# An antibody against a DUF3109 family protein, design by design

The target is a DUF3109 family protein from Flavobacteriia; the binder is an antibody Fv, numbered sequentially along each chain.

Target: MLIELGDTIISSEIFTKKFVCDLNRCKGACCVLGDAGAPLTTAEAKKIQQNLAEIEPYMSEEGKMIVREKGVSYLDYENEPVTTLVNGKECAFVHFDSNQTALCAIESAYRDGKIDNLKPISCSLYPIRVRKYEQFTAVQFHEWDICSAAVECGVKCETPVYQFLKAPLIRAFGEEYFRALENIAPEIDKIK

Starting design: VH: QVQLQQSGAEVKKPGESLKISCKGSGYYFTFRFFGWVRQMPGKGLEWMGIISRGNSDTRYSPSFQGQVTISADKSISTAYMQWSSLKASDTAMYYCARLFPFSLDRPNDFSNLTITIWGQGTMVTVSS VL: DIQMTQSPSTLSASVGDRVTITCRASQSISKYLAWYQQKPGKAPKLLIYQASSLQSGVPSRFSGSESGTEFTLTISSLQPDDFATYYCQQNYTSSRTFGQGTKLEIK

Every structure and binding outcome here is computed, not measured at the bench.

## CDR-H1 and CDR-H3 on the target's strands

The starting design is the first reference. In its heavy chain, Phe33 (CDR-H1) packs on target Gln135 and Phe136. In CDR-H3, Phe100 covers target Leu2, Ile3, Glu4 and Ile9, Leu104 covers Leu2, Phe136 and Gln140, and Asn108 packs on Tyr133 and hydrogen-bonds to the backbone of Glu134. Would weaker binding be predicted after heavy phenylalanine 33 to leucine, phenylalanine 100 to leucine, leucine 104 to isoleucine and asparagine 108 to serine?

Result: Yes, weaker binding is predicted, and the reference stays. The model settles on no reliable pose, so no new contacts can be read. Losing two aromatic rings may cost packing surface.

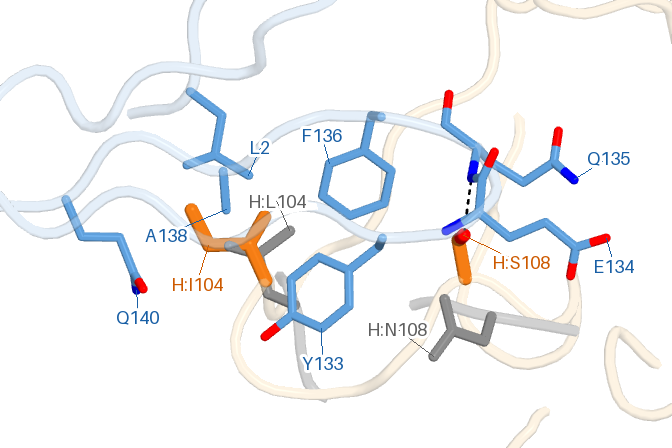
Heavy leucine 104 to isoleucine and asparagine 108 to serine near target Tyr133, Glu134 and Phe136, with the old side chains gray, the new ones orange and the target's residues blue. In every panel, a dashed line is a polar contact in that particular model; the text goes by what most predictions agree on, which may be fewer bonds.

Heavy Arg32 (CDR-H1) forms a salt bridge with target Asp7, packs on Asp7 and Phe136, and hydrogen-bonds to Glu4 through its own backbone and to the backbone of Gln135 through its side chain. Phe100 packs as before; Arg106 (CDR-H3) has no steady contact. Is the binder improved by heavy arginine 32 to leucine, phenylalanine 100 to tyrosine and arginine 106 to tyrosine?

Result: It appears so; better binding is predicted, and this design becomes the reference. Leu32 keeps its backbone bond to target Glu4 and packs on Glu4, Asp7, Ile9 and Phe136. Tyr100 packs on Leu2 and hydrogen-bonds to its backbone, while Tyr106 still has no steady contact. A nonpolar leucine probably suits Ile9 and Phe136, even at the price of a salt bridge.

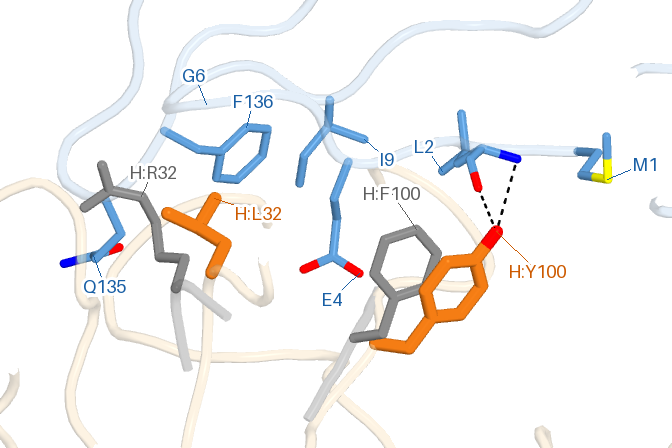
Heavy arginine 32 to leucine and phenylalanine 100 to tyrosine, beside target Leu2, Glu4, Ile9 and Phe136.

Heavy Phe33 still packs on target Gln135 and Phe136. In CDR-H3, Leu99 only grazes Glu4 and Ser103 only grazes Leu2. What verdict would you give heavy phenylalanine 33 to serine, leucine 99 to isoleucine and serine 103 to proline?

Result: Unfavourable; binding is predicted to fall sharply, and the reference stands. Again no dependable pose emerges. Serine is too small and polar to replace the phenylalanine's packing, a likely contributor.

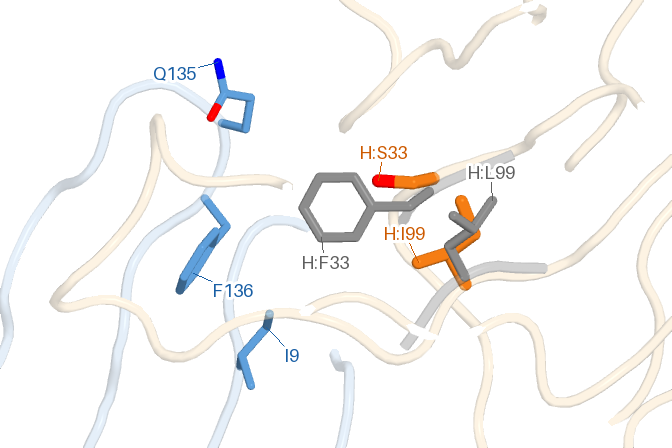
Heavy phenylalanine 33 to serine and leucine 99 to isoleucine, laid onto the earlier design's pose, with target Ile9, Gln135 and Phe136.

## CDR-H2 and the neighbouring loops

In CDR-H2, heavy Arg53 hydrogen-bonds to the backbone of target Gly6, and Asn55 to the backbone of Glu134. Phe102 (CDR-H3) lightly touches Leu2. Would you expect heavy arginine 53 to threonine, asparagine 55 to lysine and phenylalanine 102 to leucine to destabilise the complex?

Result: Yes, the complex is predicted to be much less stable, and the reference stays. Thr53 has no steady contact, Lys55 packs on target Gln135, and Leu102 still only touches Leu2. Two hydrogen bonds disappear, but heavy Arg59 gains a salt bridge with Glu134, so the contacts don't fully explain so large a drop.

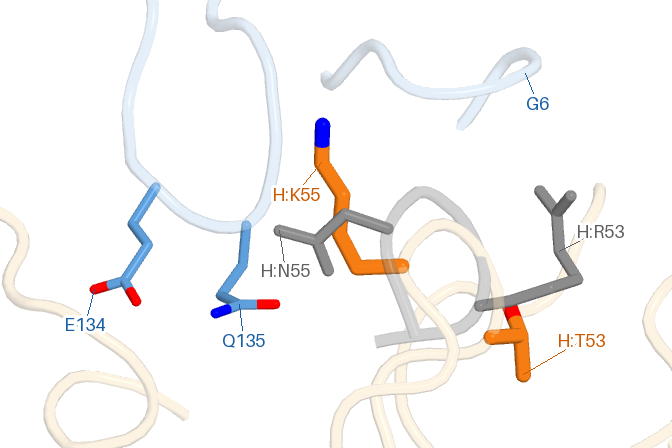
Heavy arginine 53 to threonine and asparagine 55 to lysine, near target Gly6, Glu134 and Gln135.

Heavy Tyr28 (CDR-H1) packs on target Asn183 and Glu187, and Gly54 (CDR-H2) brushes Asp7. In CDR-H3, Pro101 packs on Ile9, and Leu104 on Leu2, Phe136 and Gln140. Assume heavy tyrosine 28 to isoleucine, glycine 54 to arginine, proline 101 to leucine and leucine 104 to phenylalanine are introduced. Is binding predicted to drop?

Result: No, it is predicted to rise, and this design becomes the reference. Ile28 keeps only target Glu187. Arg54 packs on Asp7, Gln135 and Phe136 and hydrogen-bonds to Thr137 and to the backbones of Tyr133 and Phe136. Leu101 now reaches Leu2, Ile9 and Phe136; Phe104 adds Ile9 and Ala138 to the earlier contacts at that position. Larger side chains at 54, 101 and 104 plausibly cover more of the target.

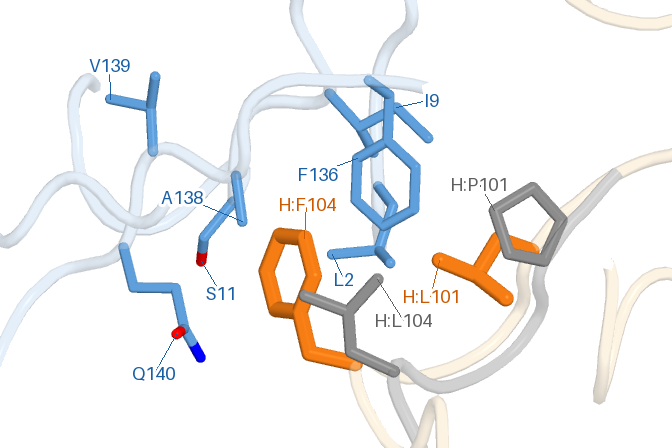
Heavy proline 101 to leucine and leucine 104 to phenylalanine, around target Leu2, Ile9, Phe136, Ala138 and Gln140.

## From the target's helix to its first strand

Heavy Ile28 packs on target Glu187. In CDR-H3, Arg98 makes a salt bridge with Glu4, Tyr100 packs on Leu2 and bonds to its backbone, and Leu101 packs on Leu2, Ile9 and Phe136. Heavy isoleucine 28 to tyrosine, arginine 98 to tyrosine, tyrosine 100 to leucine, leucine 101 to phenylalanine: worth it?

Result: Probably not; a large loss of binding is predicted, and the reference holds. Tyr28 gains contacts with target Ala180, Asn183 and Ile184. Tyr98 has a hydrogen bond to Glu4 but, being uncharged, not the salt bridge, which may matter. Leu100 shifts to Glu4, and Phe101 loses Leu2.

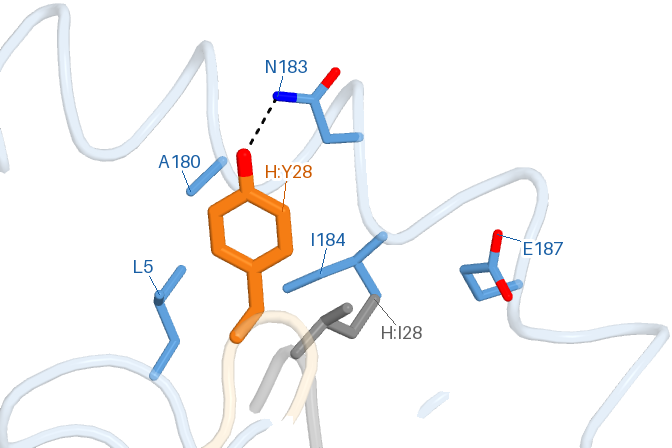
Heavy isoleucine 28 to tyrosine, with target Ala180, Asn183, Ile184 and Glu187.

## CDR-H2 and CDR-H3 around target Phe136

Heavy Arg54 has its packing and hydrogen bonds across target Asp7 and Tyr133 to Thr137; Tyr100 and Leu101 sit as in the reference. Is the design with heavy arginine 54 to histidine, tyrosine 100 to valine and leucine 101 to phenylalanine predicted to bind less well?

Result: Yes, much weaker binding is predicted, and the reference stays. His54 packs only on target Asp7, Val100 just grazes Glu4, and Phe101 keeps Ile9 and Phe136 but not Leu2. The shorter histidine probably cannot match the arginine's reach.

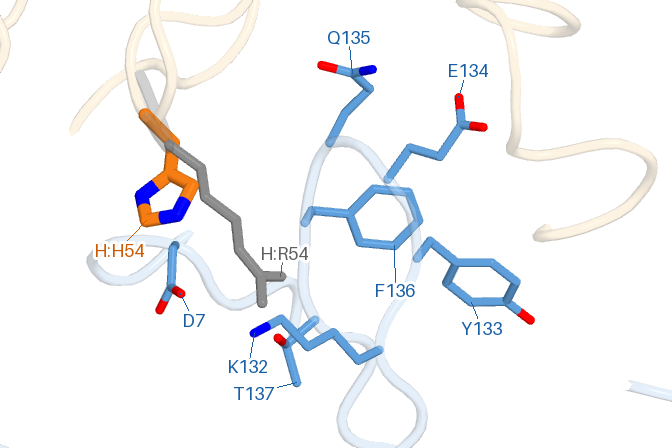
Heavy arginine 54 to histidine, among target Asp7, Tyr133, Gln135, Phe136 and Thr137.

Heavy Phe31 (CDR-H1) grazes target Glu4, while Leu32 packs on Glu4, Asp7 and Ile9 and holds Glu4 through its backbone. Arg54 is unchanged, and Phe104 packs on Leu2, Ile9, Phe136, Ala138 and Gln140. Is the binder improved by heavy phenylalanine 31 to histidine, leucine 32 to aspartate, arginine 54 to glutamine and phenylalanine 104 to leucine?

Result: It appears not; binding is predicted to worsen greatly, and the reference remains. His31 gains packing and hydrogen bonds at target Glu4, but Asp32 has no steady contact, Gln54 merely grazes Asp7, and Leu104 loses Phe136. A negative charge at 32 is likely unwelcome near Glu4 and Asp7.

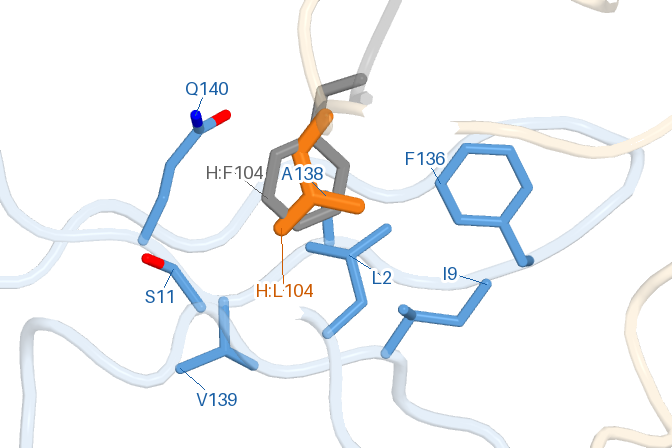
Heavy phenylalanine 104 to leucine, with target Leu2, Ile9, Phe136, Ala138 and Gln140.

Heavy Phe33 packs on target Gln135 and Phe136; Ser52 (CDR-H2) packs on Gln135 and hydrogen-bonds to its backbone. Arg54 and Phe104 keep their broad contacts. What verdict would you give heavy phenylalanine 33 to tyrosine, serine 52 to aspartate, arginine 54 to glycine and phenylalanine 104 to leucine?

Result: Unfavourable; a large fall in binding is predicted, and the reference stands. No pose is trustworthy enough to read. Glycine's missing side chain would forfeit everything Arg54 offers, one possible reason.

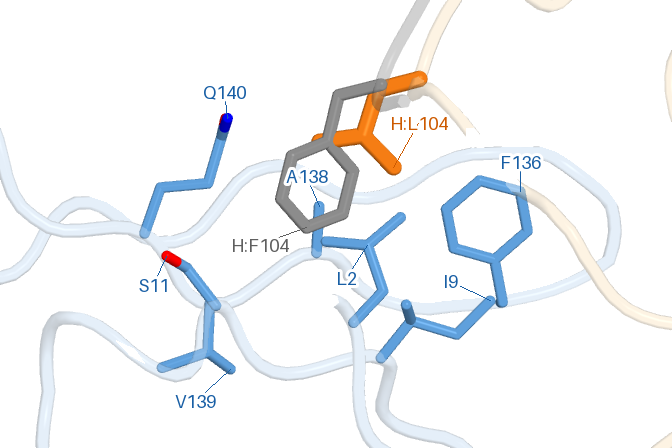
Heavy phenylalanine 104 to leucine in this combination, with target Leu2, Ile9, Phe136 and Ala138.

## Along CDR-H3

Heavy Leu101 packs on target Leu2, Ile9 and Phe136, while Asp109 and Phe110 both pack on Gln135. Would you expect heavy leucine 101 to phenylalanine, aspartate 109 to tyrosine and phenylalanine 110 to glycine to destabilise the complex?

Result: Yes, strongly, according to the prediction; the reference stays. Phe101 loses target Leu2, Tyr109 still packs on Gln135, and Gly110 touches nothing steadily. Removing the ring at 110 probably gives up useful packing.

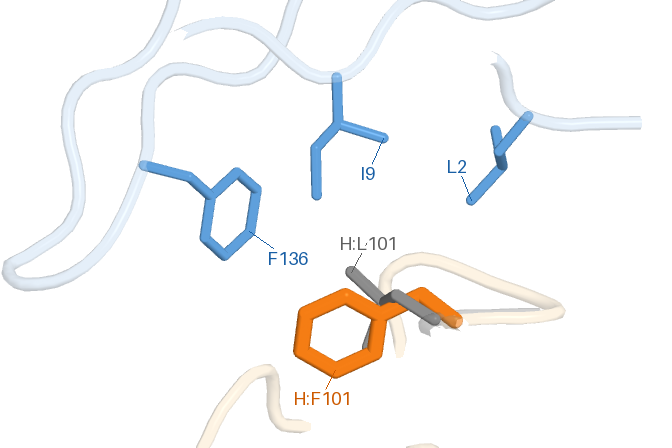
Heavy leucine 101 to phenylalanine, near target Leu2, Ile9 and Phe136.

Heavy Leu101, Phe104 and Asp109 hold their reference contacts, and Ser103 grazes target Leu2. Assume heavy leucine 101 to valine, serine 103 to alanine, phenylalanine 104 to leucine and aspartate 109 to asparagine are introduced. Is binding predicted to drop?

Result: Yes, a drop by a large margin is predicted, and the reference holds. Val101 loses target Phe136, Leu104 loses Ile9 and Ala138, Asn109 barely meets Gln135, and Ala103 changes little. Smaller side chains at 101 and 104 likely leave the nonpolar surface less well covered.

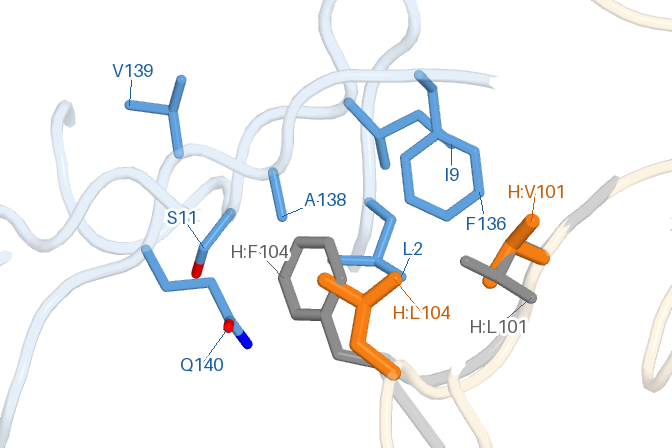
Heavy leucine 101 to valine and phenylalanine 104 to leucine, with target Leu2, Ile9, Phe136 and Ala138.

Heavy Phe29 (CDR-H1) packs on target Ile3, Ile184 and Ile191, Phe33 on Gln135 and Phe136, and Ser103 lightly on Leu2. Heavy phenylalanine 29 to methionine, phenylalanine 33 to methionine, serine 103 to threonine: worth it?

Result: Not for binding; roughly no change is predicted, so the reference is kept. Met29 loses only target Ile191, Met33 keeps both partners, and Thr103 still grazes Leu2. Methionine is also large and nonpolar, which probably explains the tolerance.

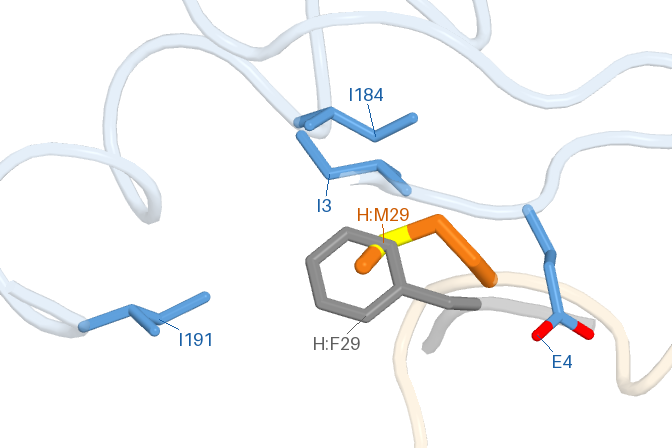
Heavy phenylalanine 29 to methionine, beside target Ile3, Glu4, Ile184 and Ile191.

Heavy Tyr106 now packs on target Tyr133 and Phe136 and hydrogen-bonds to Gln135; Arg54, Tyr100 and Phe104 are as in the reference. Would weaker binding be predicted from heavy arginine 54 to glycine, tyrosine 100 to phenylalanine, phenylalanine 104 to leucine and tyrosine 106 to arginine?

Result: Yes, weaker binding is predicted, and the reference stays. Gly54 only brushes target Asp7, Phe100 packs on Leu2 and Glu4 without the backbone bond, Leu104 loses Ile9 and Ala138, and Arg106 has no steady contact. Lost side-chain reach at 54 is a likely factor.

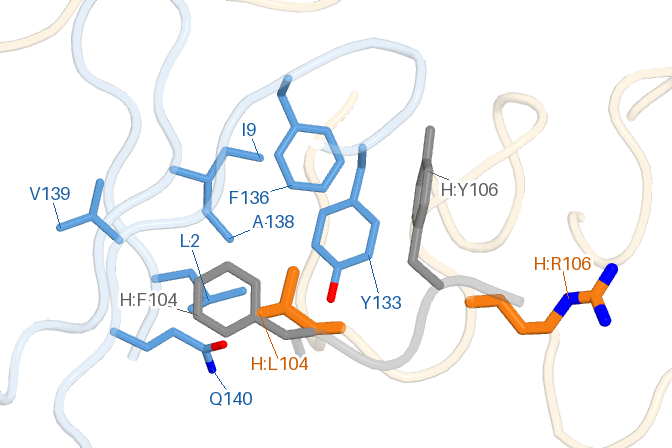
Heavy phenylalanine 104 to leucine and tyrosine 106 to arginine, with target Tyr133, Phe136 and Ala138.

Heavy Phe102 grazes target Leu2, while Phe104 and Tyr106 pack as described. Is the binder improved by heavy phenylalanine 102 to isoleucine, phenylalanine 104 to threonine and tyrosine 106 to isoleucine?

Result: It appears not; much worse binding is predicted, and the reference remains. The model offers no convincing pose. Small, polar threonine is probably a poor match for the nonpolar surface under Phe104.

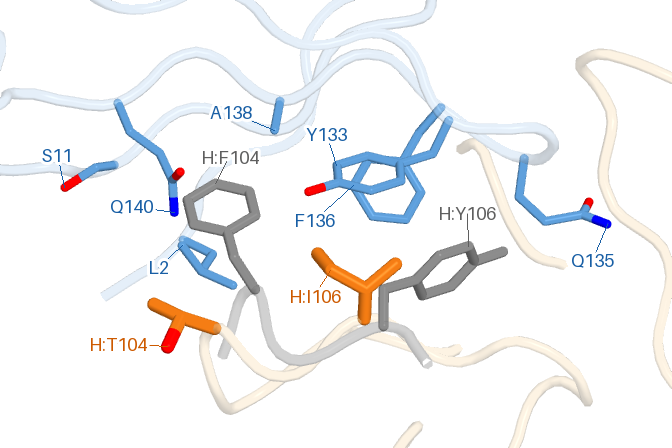
Heavy phenylalanine 104 to threonine and tyrosine 106 to isoleucine, near target Leu2, Tyr133, Gln135 and Phe136.

Heavy Phe31 grazes target Glu4; Tyr100, Phe104 and Tyr106 keep their reference contacts. What verdict would you give heavy phenylalanine 31 to tyrosine, tyrosine 100 to tryptophan, phenylalanine 104 to leucine and tyrosine 106 to alanine?

Result: Unfavourable; binding is predicted to go down sharply, and the reference stands. With no reliable pose, the contacts cannot say why, though alanine at 106 would lack tyrosine's ring and hydroxyl.

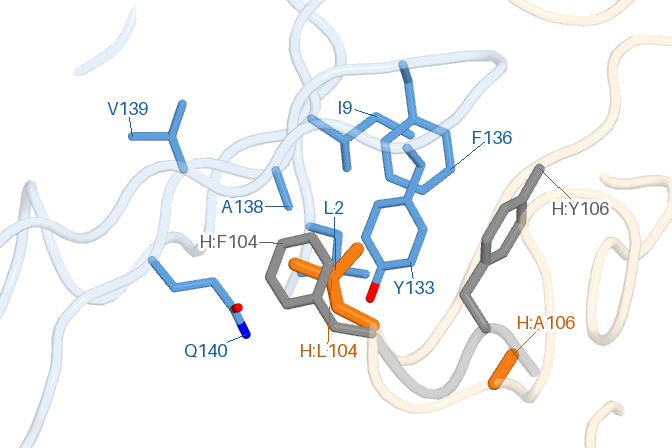
Heavy phenylalanine 104 to leucine and tyrosine 106 to alanine, with target Leu2, Tyr133, Phe136 and Ala138.

The overall best is therefore the design that introduced Ile28, Arg54, Leu101 and Phe104 on top of Leu32, Tyr100 and Tyr106. It is predicted to bind far better than the starting design.

Final design: VH: QVQLQQSGAEVKKPGESLKISCKGSGYIFTFLFFGWVRQMPGKGLEWMGIISRRNSDTRYSPSFQGQVTISADKSISTAYMQWSSLKASDTAMYYCARLYLFSFDYPNDFSNLTITIWGQGTMVTVSS VL: DIQMTQSPSTLSASVGDRVTITCRASQSISKYLAWYQQKPGKAPKLLIYQASSLQSGVPSRFSGSESGTEFTLTISSLQPDDFATYYCQQNYTSSRTFGQGTKLEIK

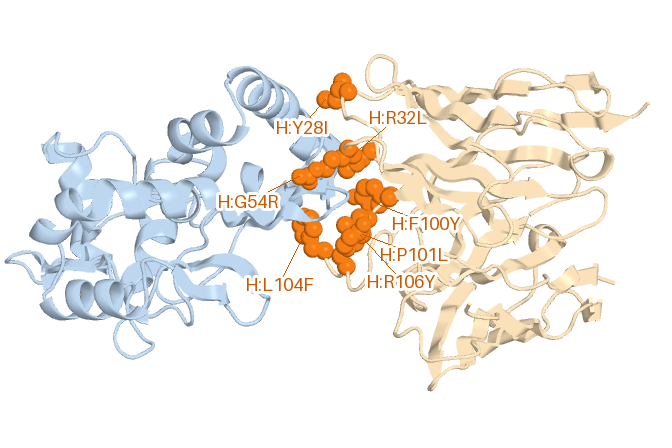
The whole final complex, target pale blue and binder pale orange, with side chains that differ from the start as orange spheres.

## What this target wants from a binder

The predicted contacts come from the heavy chain. Because every design combines substitutions, these lessons are tendencies, not proofs.

Against target Leu2, Ile9 and Phe136, the predictions favor nonpolar bulk: leucine at 32 and 101, phenylalanine at 104. Once phenylalanine is in place at 104, leucine there recurs only in designs predicted to be weaker, and 101 does poorly as valine or phenylalanine, always in company. Position 33 seems to want a large nonpolar side chain; methionine is tolerated, though leucine, serine and tyrosine appear in designs predicted to be weaker.

Polar reach matters too. Arginine at 54 spans target Asp7 to Thr137, and histidine, glutamine and glycine all make fewer contacts where a pose is readable. Arginine at 98 pairs with target Glu4. Tyrosine fits best so far at 100 and 106, combining a ring with hydrogen bonding.

The predictions advise against aspartate at 32, near target Glu4 and Asp7, and against trimming 54, 104 or 106 to small side chains.